Researcher: The target is a DUF4177 domain-containing protein from Sphingomonadales, and the binder is a nanobody.

Target sequence: MSAGKEFLAWDYHFASEGHSVPSPEFLRTKLTEFYEQGWSLVSAVPYTERGQEGFTTGIMHYLDRVIRP

Starting nanobody: QVQLQQSGGGLVQAGGSLRLSCAASGRTFKTGQVGWFRQAPGKEREFVGGINLDLNAWTYADSVRGRFTISRDDAKATVYLQMNSLKPEDTAVYYCATNDLTSVDYYPEDFEIWGQGTQVTVSS

Predicted structure:
């Protein structure tokens, strides 16, 4: 019996919060909350917003989850 | 009290695209969830995708992953559902709904405010 899946894309744009690097505690807290809700991290991709070349400004997280019928 | 006005549906051939709109009146979309659901004739309502406005997070059902994209325009208090690569199986009435929760779970019973529905028909 095949269960369905869901996708989650979470944009953590830490530069917009005035931070030059991501908060490890915030990341740990949020990823733990997602894990407890059944989400698995598939990929985390750092990105640079346009105009900020040379700096990482955020991390896009892609997660999936098997949902029960 | 927010009200939701939907627009943008219609008839399109398979492989085509449509963009649905879900506009809030009376206040802006800054917090909470906006979910998109659909119901085909003779079927139960199913989740399509949603956005958590607080967390800046998007959730999509596997059946639409890679084909549908949700975006927001805060100045117009509007959330869009861009539907690409449409298939006949996407034919349904599409509803947007909103609540004040900060969840990435989209259970219909958690949504208090619903749009009126927009018909999307995809011909083969």

Where do they meet?

Modeller: Mainly along a target strand. Binder Asn56, Trp58, Tyr60 and Asp62 pair backbone to backbone with target Asp11, Ala9, Phe7 and Lys5, respectively. In the binder's CDR3 loop, Val104 rests against target Leu8 and Trp39, and Asp105 forms a salt bridge with target Arg65. Numbering is sequential, not by antibody convention. Every structure and binding outcome here is computed rather than measured.

Researcher: The starting nanobody is our first reference. Its Thr59, in CDR2, touches target Glu6. What happens to binding with Thr59→Ser?

Modeller: It is predicted to weaken, and no reliable bound arrangement emerges. Serine lacks threonine's methyl group, so that nonpolar bulk may matter.

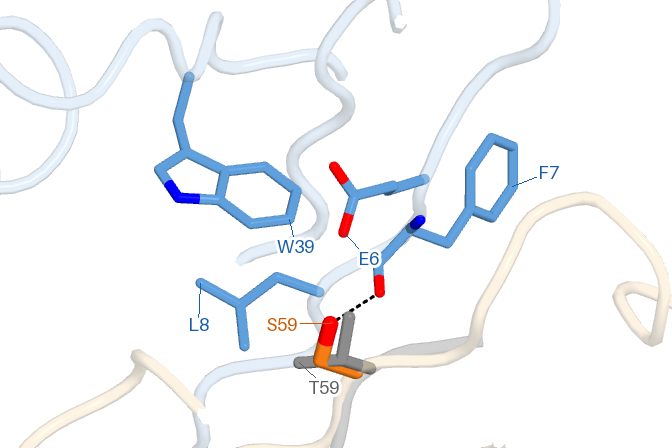
Thr59→Ser, with the old side chain gray, the new one orange, and target Glu6, Phe7, Leu8 and Trp39 blue. In every panel, a dashed line is a polar contact in that particular model; a bond that most other predictions lack is treated as absent in the text.

Researcher: Binder Val104 lies against target Leu8 and Trp39. Does Val104→Ala favour binding or disfavour it?

Modeller: The prediction disfavours it and leaves the binder's placement uncertain. Alanine is probably too short to cover that hydrophobic patch.

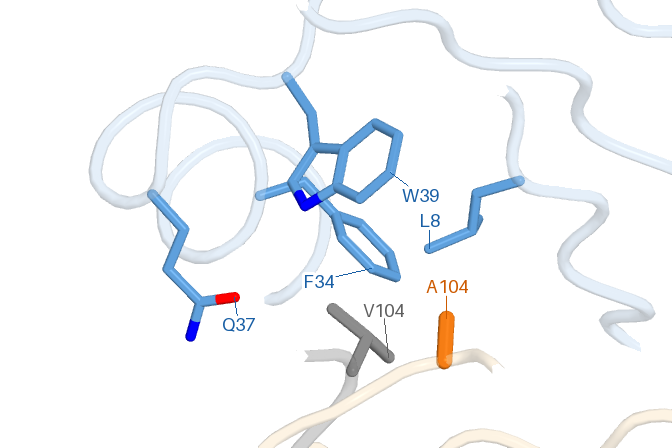
Val104→Ala beside target Leu8, Phe34, Gln37 and Trp39.

Researcher: The ring of CDR2's Trp58 covers target Ala9 and Asp11. Does the Trp58→Glu mutant show enhanced affinity over the reference?

Modeller: No, predicted affinity is diminished, with no convincing complex. Losing the ring and putting a negative charge near target Asp11 could both hurt.

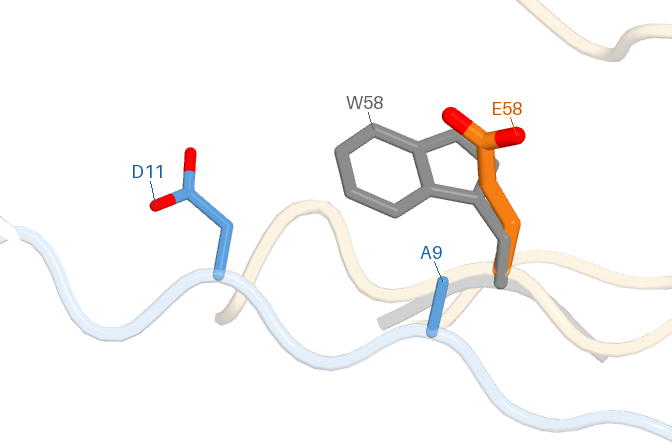
Trp58→Glu overlaid on the reference pose, with target Ala9 and Asp11.

Researcher: That tryptophan also pairs with the backbone of target Ala9. What does Trp58→Pro do to affinity?

Modeller: It lowers the computed affinity, and the docking is uncertain. Proline has no backbone NH, so it probably disrupts strand pairing besides removing the aromatic surface.

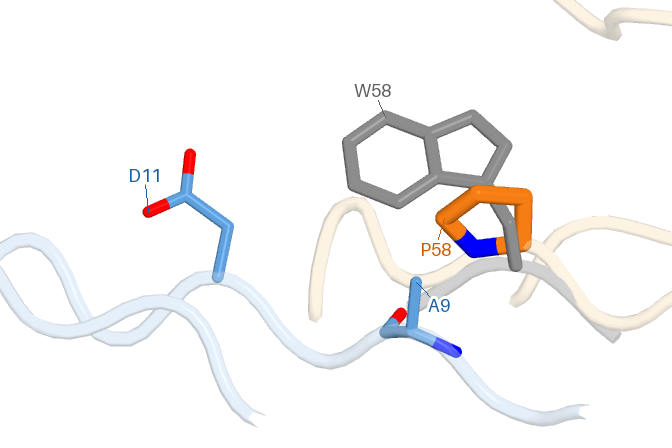
Trp58→Pro overlaid on the reference pose, with target Ala9 and Asp11.

Researcher: Pro108 in CDR3 has no consistent target contact. Is Pro108→Glu likely to strengthen binding?

Modeller: No, it is expected to weaken it, and no dependable pose appears. Contacts don't explain this, though proline may help shape the loop.

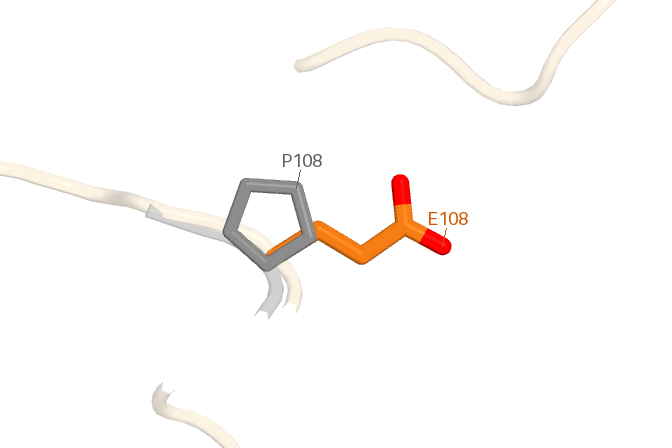
Pro108→Glu, with no target residue close enough to draw.

Researcher: Binder Asn56 hydrogen-bonds to target Asp11, while Ala57 and Thr59 touch target Trp10 and Glu6. Does Asn56→Ser + Ala57→Ser + Thr59→Glu improve recognition?

Modeller: No, modelled recognition worsens, without a clear binding mode. Glutamate might repel target Glu6, but the three effects can't be separated.

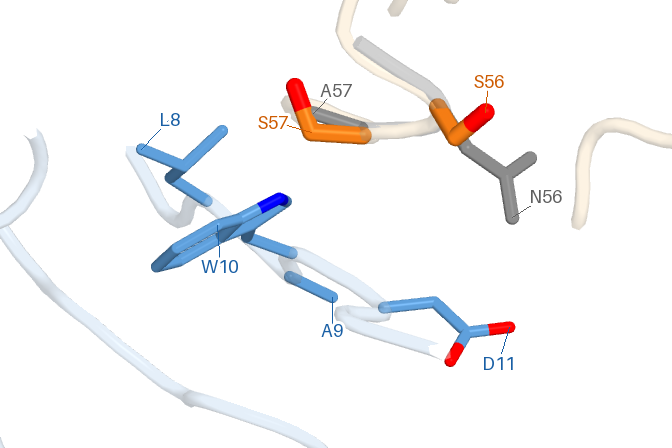
Asn56→Ser + Ala57→Ser overlaid on the reference pose, with target Leu8, Ala9, Trp10 and Asp11.

Researcher: Back to binder Thr59, against target Glu6. What happens if we go with Thr59→Val?

Modeller: Predicted binding improves greatly, and this becomes the reference. Val59 keeps target Glu6 and adds Leu8 and Trp39. Binder Phe47 now meets target Glu6, while binder Val104 loses target Leu8. Trading a hydroxyl for a methyl at similar size probably suits these hydrophobic neighbours.

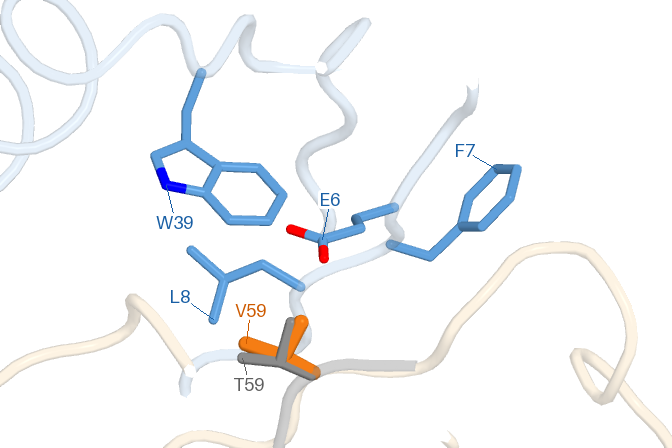
Thr59→Val beside target Glu6, Phe7, Leu8 and Trp39.

Researcher: Binder Asn56 bonds to target Asp11 through both backbone and side chain. Does Asn56→Arg favour binding or disfavour it?

Modeller: It favours it in the prediction, so the reference now carries Arg56 and Val59. Arginine keeps the backbone bond, lies against target Asp11 and forms a salt bridge with it; binder Leu55 also settles against target Trp10. Charge pairing is the likely benefit.

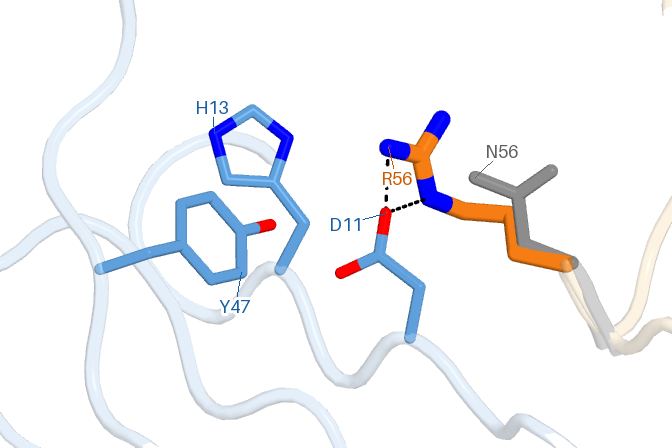
Asn56→Arg beside target Asp11, His13 and Tyr47.

Researcher: With binder Arg56 bridging to target Asp11, does the Arg56→Val mutant show enhanced affinity?

Modeller: No, computed affinity is sharply diminished. Valine retains the backbone bond and packing with target Asp11, which points to the missing salt bridge.

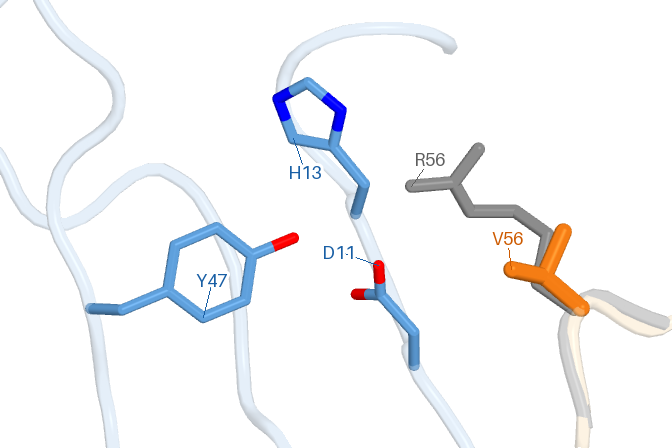
Arg56→Val beside target Asp11, His13 and Tyr47.

Researcher: Binder Trp58 still covers target Ala9 and Asp11. What does Trp58→Met do to affinity?

Modeller: It lowers predicted affinity. The backbone bond survives, but packing against both residues goes, as does that of binder Phe47 and Leu55 against target Glu6 and Trp10. A flexible chain seems a poor substitute for the broad ring.

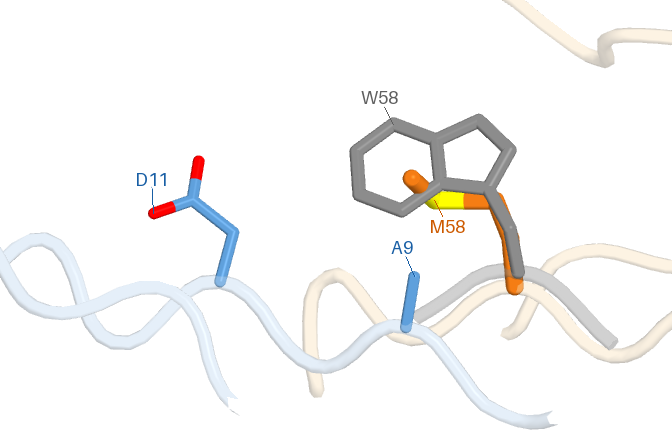
Trp58→Met beside target Ala9 and Asp11.

Researcher: Is Arg56→Tyr, replacing the charged partner of target Asp11, likely to strengthen binding?

Modeller: No, weaker binding is predicted. Only the backbone bond remains, again suggesting that the charge matters. The contacts don't explain why tyrosine costs less than valine.

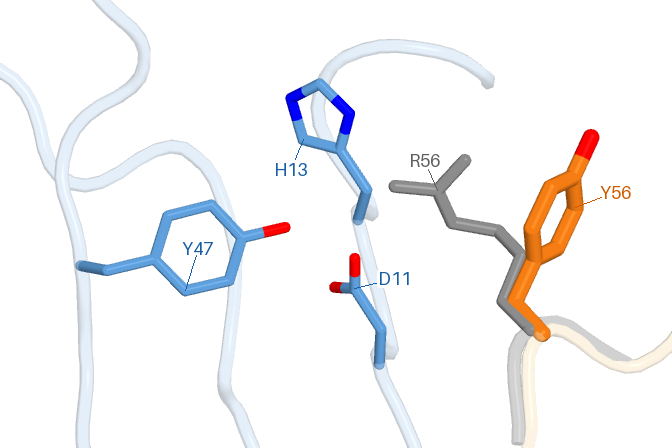
Arg56→Tyr beside target Asp11, His13 and Tyr47.

Researcher: Does Trp58→Asp, replacing the ring over target Ala9 and Asp11, confer improved recognition?

Modeller: No, modelled recognition is far worse, with no trustworthy pose. As with glutamate, lost packing and repulsion from target Asp11 are plausible causes.

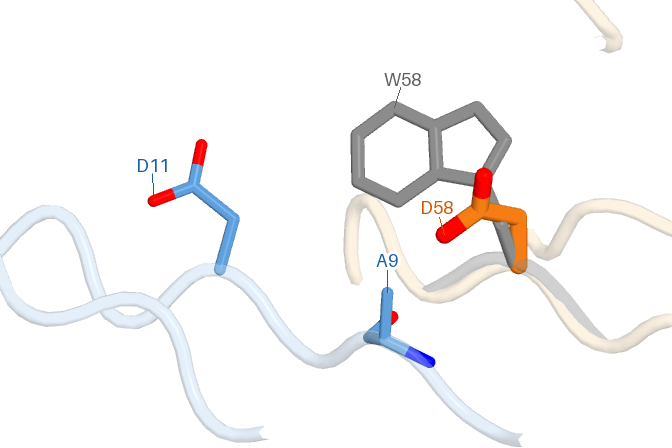
Trp58→Asp overlaid on the reference pose, with target Ala9 and Asp11.

Researcher: Binder Val104 currently touches target Phe34 and Trp39; Asn52 in CDR2 and Leu101 in CDR3 make no lasting contact. What happens with Asn52→Ser + Leu101→Lys + Val104→Thr?

Modeller: Predicted binding improves, and all three swaps join the reference. Thr104 nestles against target Leu8, Phe34 and Trp39, hydrogen-bonds to Gln37 and Trp39, and makes a backbone hydrogen bond to target Arg65. Binder Ser52 and Lys101 find no steady partner, and Leu55 loses its packing against target Trp10. Threonine may suit this partly polar patch, but no mutant isolates its contribution.

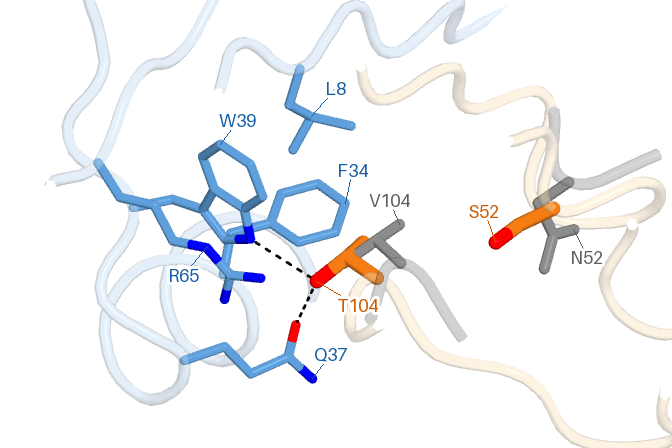
Val104→Thr + Asn52→Ser, with target Leu8, Phe34, Gln37, Trp39 and Arg65.

Researcher: Binder Thr104 occupies that patch, Val59 touches target Glu6, Leu8 and Trp39, and binder Asp105 pairs with target Arg65. Does Val59→Ile + Thr104→Asp + Asp105→Asn favour binding or disfavour it?

Modeller: The prediction strongly disfavours it. Ile59 keeps valine's contacts. Asp104 still touches target Gln37 and Trp39 but loses Leu8 and Phe34, and Asn105 trades the salt bridge for hydrogen bonds to target Gln37 and Arg65. Binder Arg56 and Ala57 gain contacts with target Asp11 and Leu8. Charge at a hydrophobic patch or the lost bridge could outweigh those gains, though no single swap can be blamed.

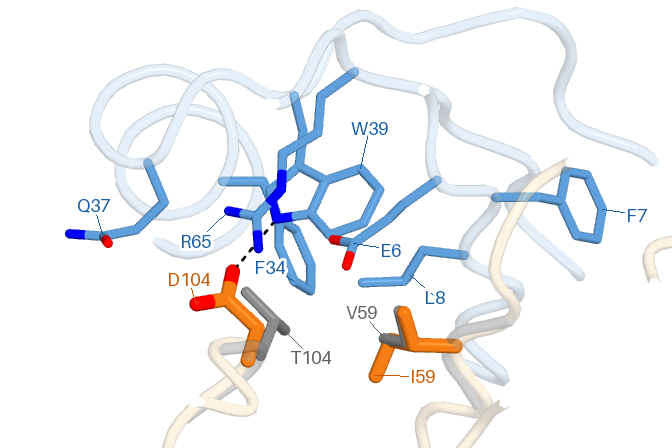
Thr104→Asp + Val59→Ile, with target residues including Glu6, Leu8, Phe34, Trp39 and Arg65.

Researcher: Gln33 in CDR1 has no regular target partner. Does the Gln33→Arg mutant show enhanced affinity?

Modeller: No, computed affinity is comparable, so the reference stays. Binder Leu55 regains its packing against target Trp10, but the arginine finds no partner either, which probably explains the indifference.

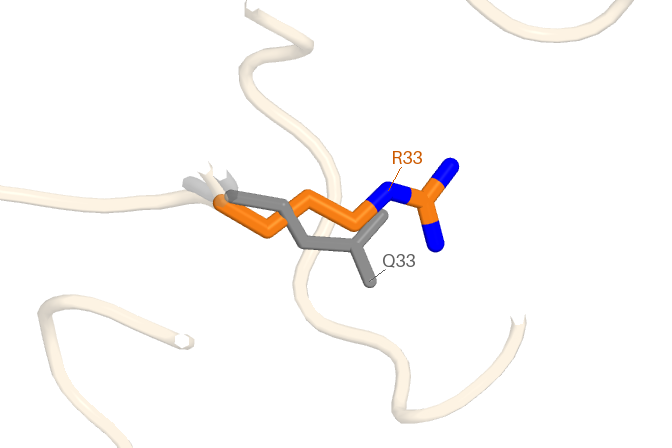
Gln33→Arg, with no target residue close enough to draw.

Researcher: Binder Arg56 and Trp58 hold target Asp11 and Ala9, while binder Ala57 only grazes target Leu8 through Trp10. What does Arg56→Met + Ala57→Ile + Trp58→Val do to affinity?

Modeller: It lowers predicted affinity steeply, leaving no well-defined complex. Losing both charge and ring fits the earlier single swaps; isoleucine's part is unknown.

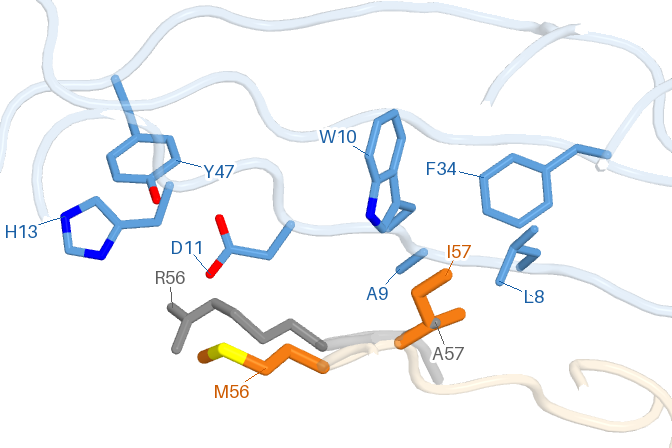
Arg56→Met + Ala57→Ile overlaid on the reference pose, with target residues including Leu8, Ala9, Trp10 and Asp11.

Researcher: Which design comes out best overall?

Modeller: The one carrying Asn52→Ser + Asn56→Arg + Thr59→Val + Leu101→Lys + Val104→Thr. It is predicted to bind far better than the start, with a confidently modelled interface.

Final sequence: QVQLQQSGGGLVQAGGSLRLSCAASGRTFKTGQVGWFRQAPGKEREFVGGISLDLRAWVYADSVRGRFTISRDDAKATVYLQMNSLKPEDTAVYYCATNDKTSTDYYPEDFEIWGQGTQVTVSS

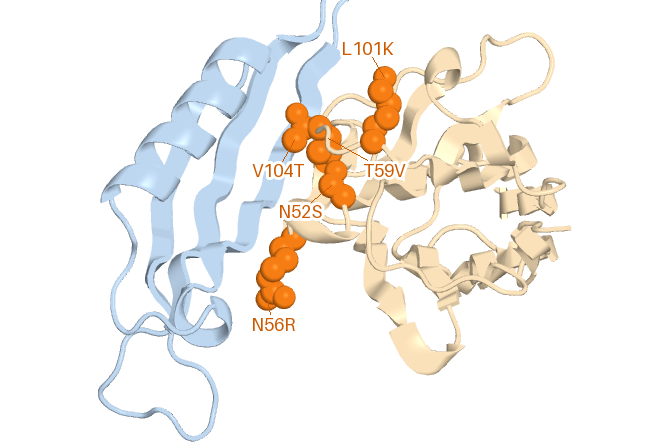
The final complex, with the target pale blue, the binder pale orange and side chains that differ from the start as orange spheres.

Researcher: So what does this target want from a binder?

Modeller: The predictions favour backbone pairing from binder positions 56, 58, 60 and 62 along the target strand. On that scaffold they prefer positively charged arginine at 56 for target Asp11, a broad tryptophan ring at 58, and nonpolar valine at 59 for target Leu8 and Trp39. In CDR3, on evidence from combined swaps, they favour threonine at 104, which both packs and hydrogen-bonds, and aspartate at 105 facing target Arg65. They argue against acids, proline or methionine at 58, giving up the charge at 56, shrinking 59 or 104, and glutamate in place of Pro108; an acid at 104 is also suspect.